User: The target is a DUF967 domain protein from Dikarya, possibly a single domain of it: MSSATFKPVAKSPTDLDEILRIEESLVVPHFTTSDAFDLGLLLQTRLADASKPALISIVAPSGLAAPLSPTRTLFQCSARAGVSPDNEVWVARKAQTVFRFGVSSWYMGQKLKGDEKLFAAKFGLSPTDASKYAIHGGAVPVRVKGVEAPVAVVIVSGLSQDEDNGVVVEVLQEWIKTA

The starting minibinder, 74 residues long, is: MKLTEAEAEERGREAVAEEKGVDDVELIDDLHPYPSAKDPSEEVLSYHFYYKAGGMINAMNAFITDDGVALFDP

Predicted complex (target, then binder):
Amino acid sequence: MSSATFKPVAKSPTDLDEILRIEESLVVPHFTTSDAFDLGLLLQTRLADASKPALISIVAPSGLAAPLSPTRTLFQCSARAGVSPDNEVWVARKAQTVFRFGVSSWYMGQKLKGDEKLFAAKFGLSPTDASKYAIHGGAVPVRVKGVEAPVAVVIVSGLSQDEDNGVVVEVLQEWIKTA
Amino acid sequence: MKLTEAEAEERGREAVAEEKGVDDVELIDDLHPYPSAKDPSEEVLSYHFYYKAGGMINAMNAFITDDGVALFDP
Repeated sequence: MSSATFKPVAKSPTDLDEILRIEESLVVPHFTTSDAFDLGLLLQTRLADASKPALISIVAPSGLAAPLSPTRTLFQCSARAGVSPDNEVWVARKAQTVFRFGVSSWYMGQKLKGDEKLFAAKFGLSPTDASKYAIHGGAVPVRVKGVEAPVAVVIVSGLSQDEDNGVVVEVLQEWIKTA
Repeated sequence: MKLTEAEAEERGREAVAEEKGVDDVELIDDLHPYPSAKDPSEEVLSYHFYYKAGGMINAMNAFITDDGVALFDP
């Protein structure tokens, strides 16, 4: 089986200042449910020929308290067959990091060198609470002009963390150019 | 599942070590057993492993059945 038609994902930057500059530039004039659908389809198309399956998810805060879900799914699909139930766990965990900290899960991972124990200690998280987050690349904030907090998170899970992050950034950058 | 959890964990650790070419693989978390999508009469165990590469801690999940190991990036 060959994935020779799949365009390689550019390497994600590792310099923290560069990562933040890129993420702060990912600002759109609006982000409706129609926008989320269109963006999700661009990701699906981009990932359809990847060598591994990936789960694509776009979520927003629900405003609901436990035990109800704190997020609303705006879009979710598998890029190709073979996505596992564990990918849904990782999507949820990566999204929580973005919603709480306002930065991509890639940024947090680079800042802490992937050390989830250091992450929990630094933020005073119990083991139970730490398991609600992830610091692996693949979740990227969407910002709307004039709003300080991210309005949504775009998530990919299933490729390497570098590629998961890189493809979301790539597609968002292209979206912003043409939207 | 015919494998014990300890045997499944070791298979997952070995698979990650071989796939990534590393000596040290640390179990961080297991998710829980659940029925296989391919054969609901079989269990699947899912394990979250760490390994070090490129000056970074990296994660990899291992999905274990009696028939083999599948590796997934988080």

What is the site like?

Reply: It spans helices, loops and a strand of the target, mixing the rings of W90 and H136 with acidic D86 and E116 and basic K52, K94, K113 and K117. All structures and outcomes here come from evaluating modelled interfaces, not from measurement.

User: What does P74I do, at the binder's C-terminus?

Reply: It is predicted to be neutral. Neither version settles into a reliable position on the target, so there are no contacts to compare. The starting design remains the incumbent, the best so far.

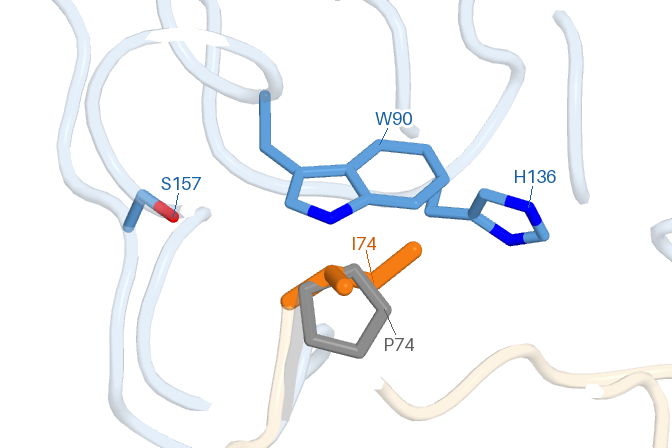
P74I near target W90, H136 and S157, with the old side chain gray, the new one orange and target residues blue. These views use one predicted model apiece and draw its polar contacts as dashes; the text follows the consensus of the predictions, so the two can differ.

User: And Y50A, in the binder's second strand?

Reply: This variant outperforms the start by a wide margin in silico and becomes the incumbent. The binder now docks convincingly, although A50 makes no consistent target contact. The likely gain is the removal of a bulky ring that obstructed docking.

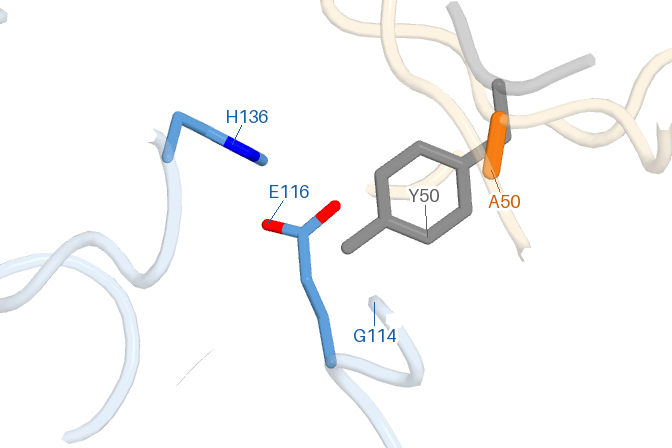
Y50A near target G114, E116 and H136.

User: How does D73Y fare in the terminal loop?

Reply: It is predicted to be tolerated, with no gain. D73 forms a salt bridge with target K52 and rests against target L159 and S160. Tyrosine keeps only the packing, which suggests the charge pair is dispensable.

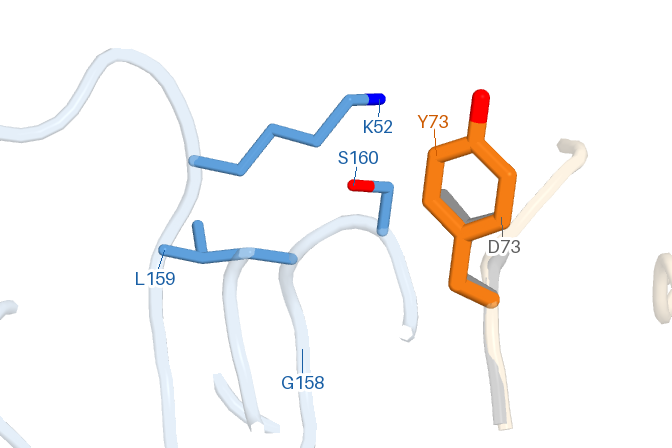
D73Y near target K52, G158, L159 and S160.

User: What about P74Y next door?

Reply: It is predicted to be severely damaging. P74 lies against target W90 and H136, while its backbone hydrogen-bonds to target K94 and S157. Tyrosine keeps all this and adds a hydrogen bond to H136, so the contacts do not explain the loss. Proline's compactness or rigidity may matter.

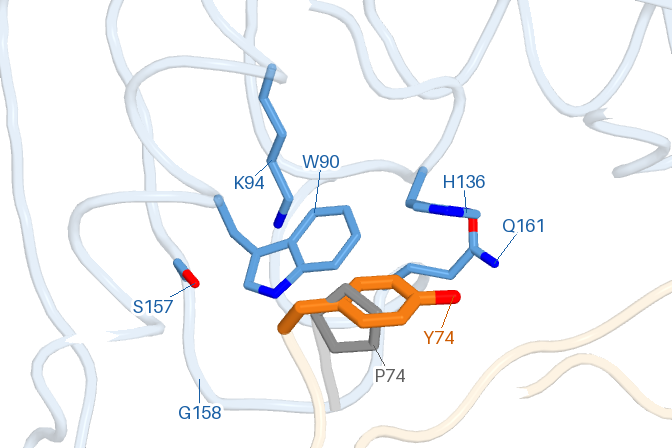
P74Y near target W90, K94, H136, S157, G158 and Q161.

User: What happens with L31A, in the first strand?

Reply: It comes out level in silico, and L31 stays. Alanine loses leucine's packing on target W90. Meanwhile, binder Y34 gains packing and a hydrogen bond with target D86, and binder A59 settles against target H136, which may compensate.

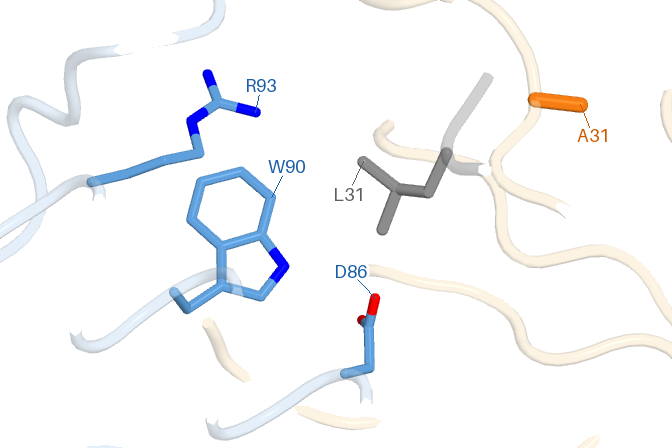
L31A near target D86, W90 and R93.

User: And D73L?

Reply: The substitution is predicted to be tolerated, without displacing the incumbent. Like tyrosine, leucine gives up the salt bridge to target K52 but still lies against target L159 and S160. An uncharged side chain apparently serves as well here.

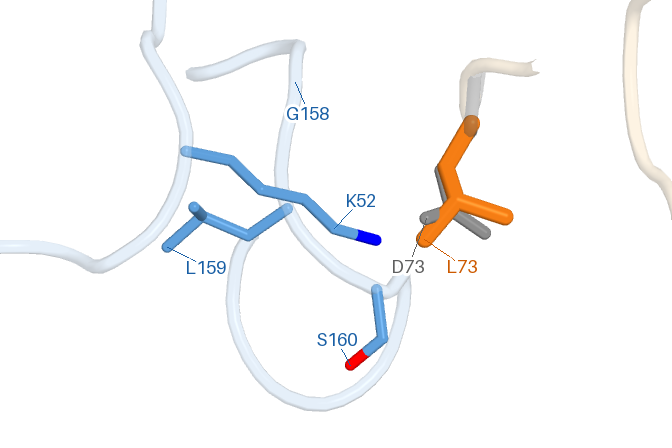
D73L near target K52, G158, L159 and S160.

User: What does A59Q do in the third strand?

Reply: It underperforms badly in silico. A59 only grazes target H136. Glutamine reaches target E116 with a hydrogen bond, but binder H48 loses its own hydrogen bond to E116 and its packing on E116 and H136. The longer side chain seems to displace a more valuable neighbour.

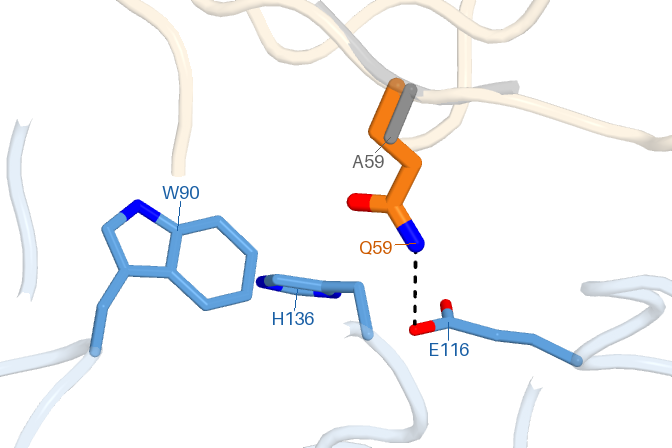
A59Q near target W90, E116 and H136.

User: And A59P at the same position?

Reply: It is predicted to be advantageous, and joins Y50A in the new incumbent. Proline turns alanine's glancing touch on target H136 into real packing. Its compact, nonpolar ring plausibly fills the gap without crowding binder H48.

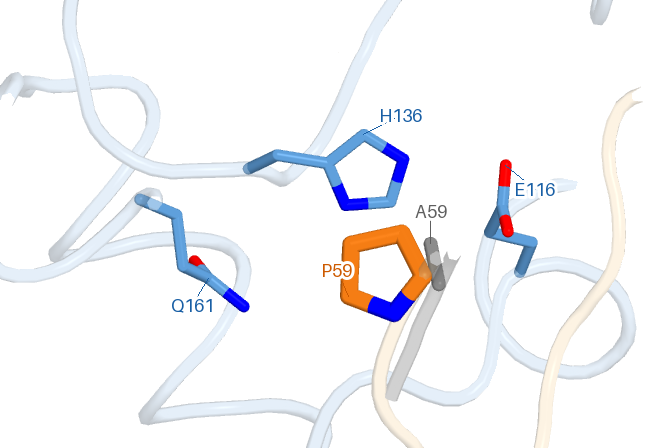
A59P near target E116, H136 and Q161.

User: What about I57P, along the same strand?

Reply: This one is predicted to be damaging. I57 makes a backbone-to-backbone hydrogen bond with target K113 and packs against target G114 and D115. Proline, which has no amide hydrogen to donate, keeps only the G114 contact. Binder L31, Y34 and F63 also lose their packing on target D86, P85 and S84, respectively. New contacts from binder N58 to target Q161 and binder F72 to target N87 apparently cannot make up for this.

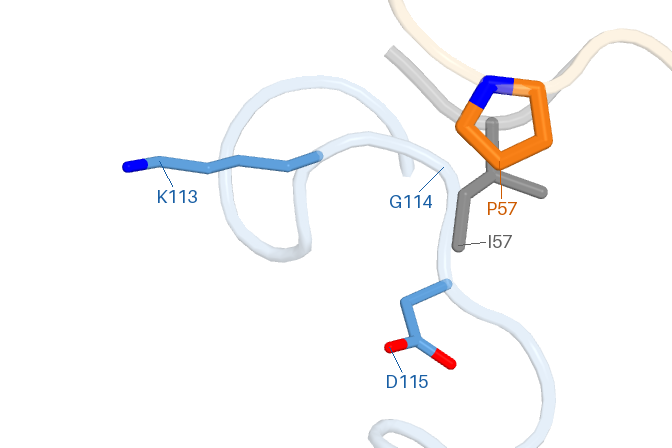
I57P near target K113, G114 and D115.

User: How does F72N, in the fourth strand, compare?

Reply: It ties with the incumbent in silico and is not kept. Phenylalanine's packing on target D86 gives way to a hydrogen bond with target N87, and binder L31 picks up target W90. The exchange looks roughly even.

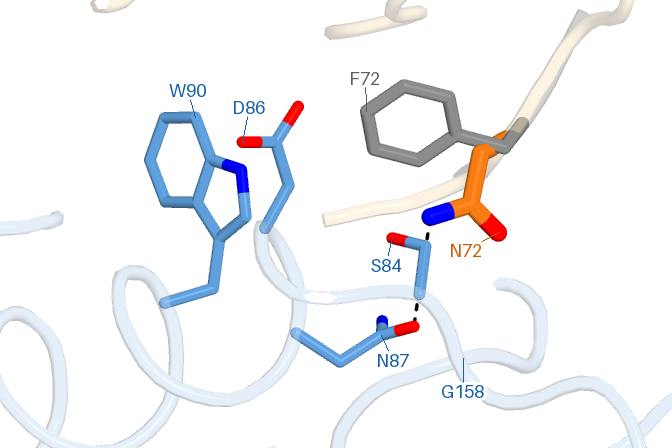
F72N near target S84, D86, N87, W90 and G158.

User: What does A50Y do now that P59 is present?

Reply: The reversal is predicted to be highly damaging. Where alanine has no lasting contact, tyrosine packs against target E116 and hydrogen-bonds to it. Binder H48, however, loses its hold on target E116 and H136, just as with A59Q. This suggests that a small residue at 50 helps by leaving room for H48.

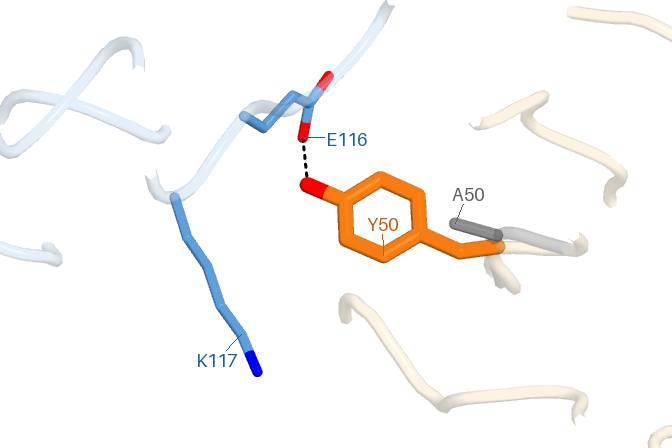
A50Y near target E116 and K117.

User: And P74R?

Reply: It underperforms in silico. Arginine retains proline's packing on target W90 and H136 and the backbone bonds to target K94 and S157, so no lost contact accounts for this. A long, flexible cation may be ill suited to a spot beside K94.

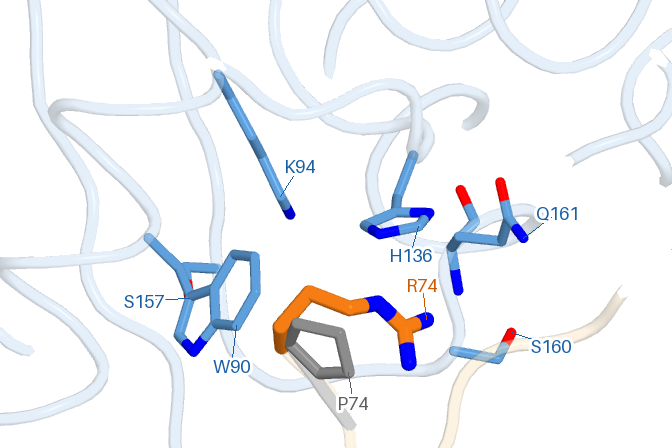
P74R near target W90, K94, H136, S157, S160 and Q161.

User: What about P74F?

Reply: Phenylalanine is predicted to be damaging too, despite preserving proline's contacts and adding backbone hydrogen bonds with target G158 and L159. Again the contacts offer no explanation. With tyrosine and arginine, it suggests that the docked binder prefers a small, constrained residue here.

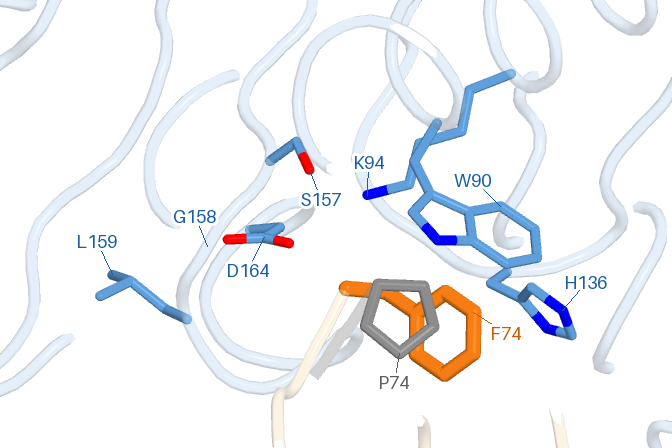
P74F near target W90, K94, H136, S157, G158, L159 and D164.

User: What comes of F63Y, in the third strand?

Reply: It is predicted to be tolerated, and F63 stays. Phenylalanine leans on target S84 and D86, whereas tyrosine merely brushes D86. That packing may contribute little.

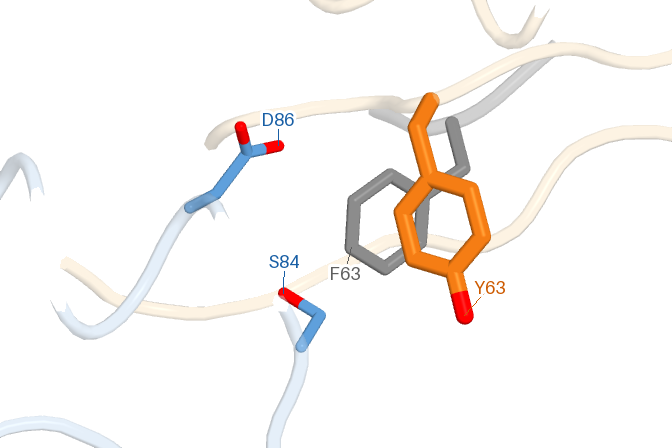
F63Y near target S84 and D86.

User: And D73Y on the incumbent carrying P59?

Reply: Once more there is no appreciable change in silico, so D73 remains. The salt bridge to target K52 becomes packing against that lysine, and the contacts with target L159 and S160 persist.

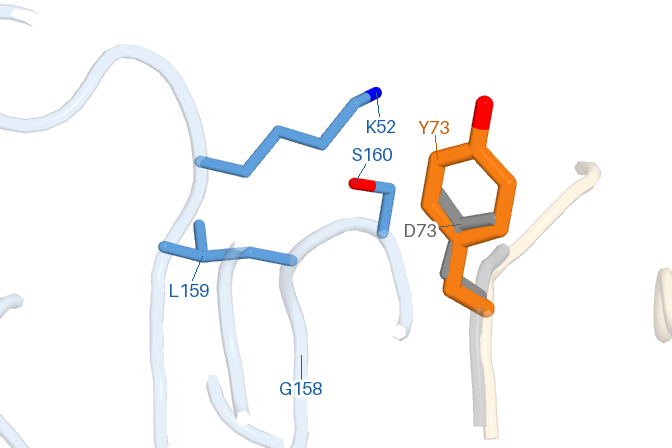
D73Y near target K52, G158, L159 and S160.

User: What does A37Q do, in the loop after the first strand?

Reply: It is predicted to be neutral and is not carried forward. Alanine has no regular partner on the target, and glutamine only skims target V83 and P85, as might be expected at the rim of an interface.

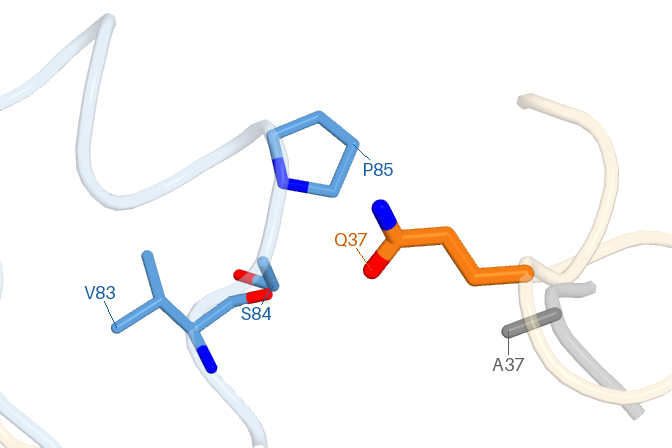
A37Q near target V83, S84 and P85.

User: How does M56E fare in the third strand?

Reply: The variant underperforms in silico. Methionine packs against target K113, while glutamate hardly reaches it and forms no salt bridge. A nonpolar side chain along the lysine's hydrocarbon stem seems more useful than an opposite charge nearby.

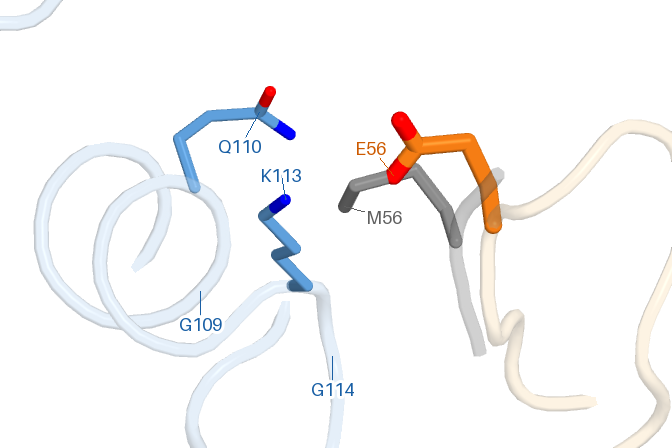
M56E near target G109, Q110, K113 and G114.

User: And N61F, further along that strand?

Reply: It is predicted to be strongly damaging. Phenylalanine packs on target W90, which asparagine scarcely touches, but binder E26 loses its salt bridge to target K117, and binder L31 and Y34 lose their packing on target D86 and P85. Hydrogen bonds appear from binder Y34 to target D86 and binder N58 to target Q161, and binder M56 meets target G109. The ring probably pushes the binder into a poorer fit overall.

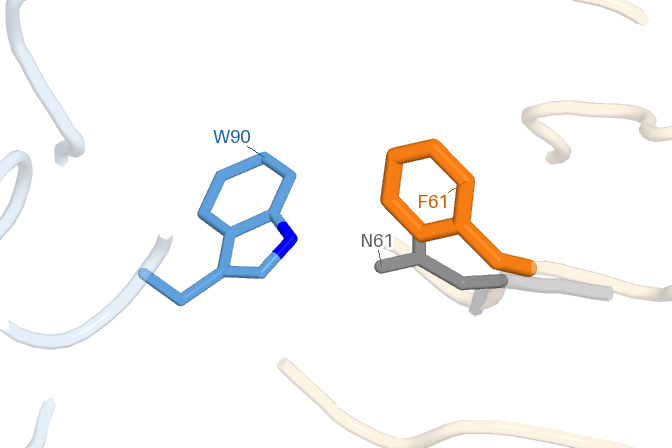
N61F near target W90.

User: Which design is best overall?

Reply: Y50A+A59P, which far outperforms the start in silico and has a confidently modelled interface: MKLTEAEAEERGREAVAEEKGVDDVELIDDLHPYPSAKDPSEEVLSYHFAYKAGGMINPMNAFITDDGVALFDP

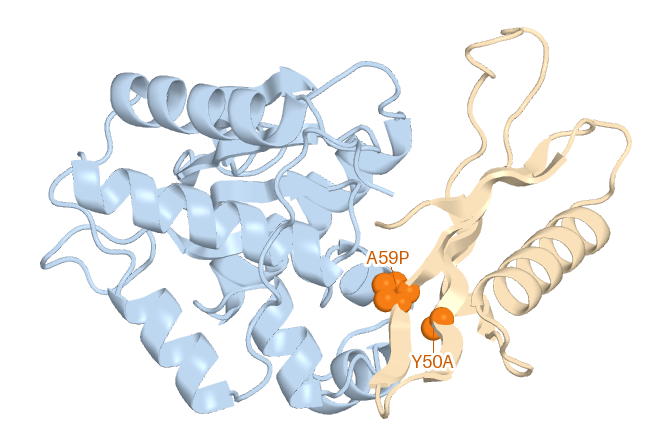
The final complex, with the target pale blue, the binder pale orange and the side chains that differ from the start as orange spheres.

User: What does this target want from a binder?

Reply: The predictions favor a close fit around target W90, E116 and H136. Binder H48 touches all three and hydrogen-bonds to E116. It is never substituted itself, but both variants that dislodge it fare much worse. Around it, the preference is for alanine at 50, proline at 59 against target H136, and proline at 74 against W90 and H136, with its backbone bonded to target K94 and S157.

Binder position 57 appears to need a backbone free to bond with target K113, and 56 a nonpolar side chain to lie against that lysine. Binder E26, I28 and S46 add contacts with target K117, E116 and D86, respectively, though their worth is untested. Binder positions 31, 37, 63, 72 and 73 tolerate the substitutions tried.

The predictions argue against large side chains at binder positions 50, 59, 61 and 74, proline at 57 and glutamate at 56. A new hydrogen bond or aromatic contact tends not to pay here when it costs the fit of neighbouring residues.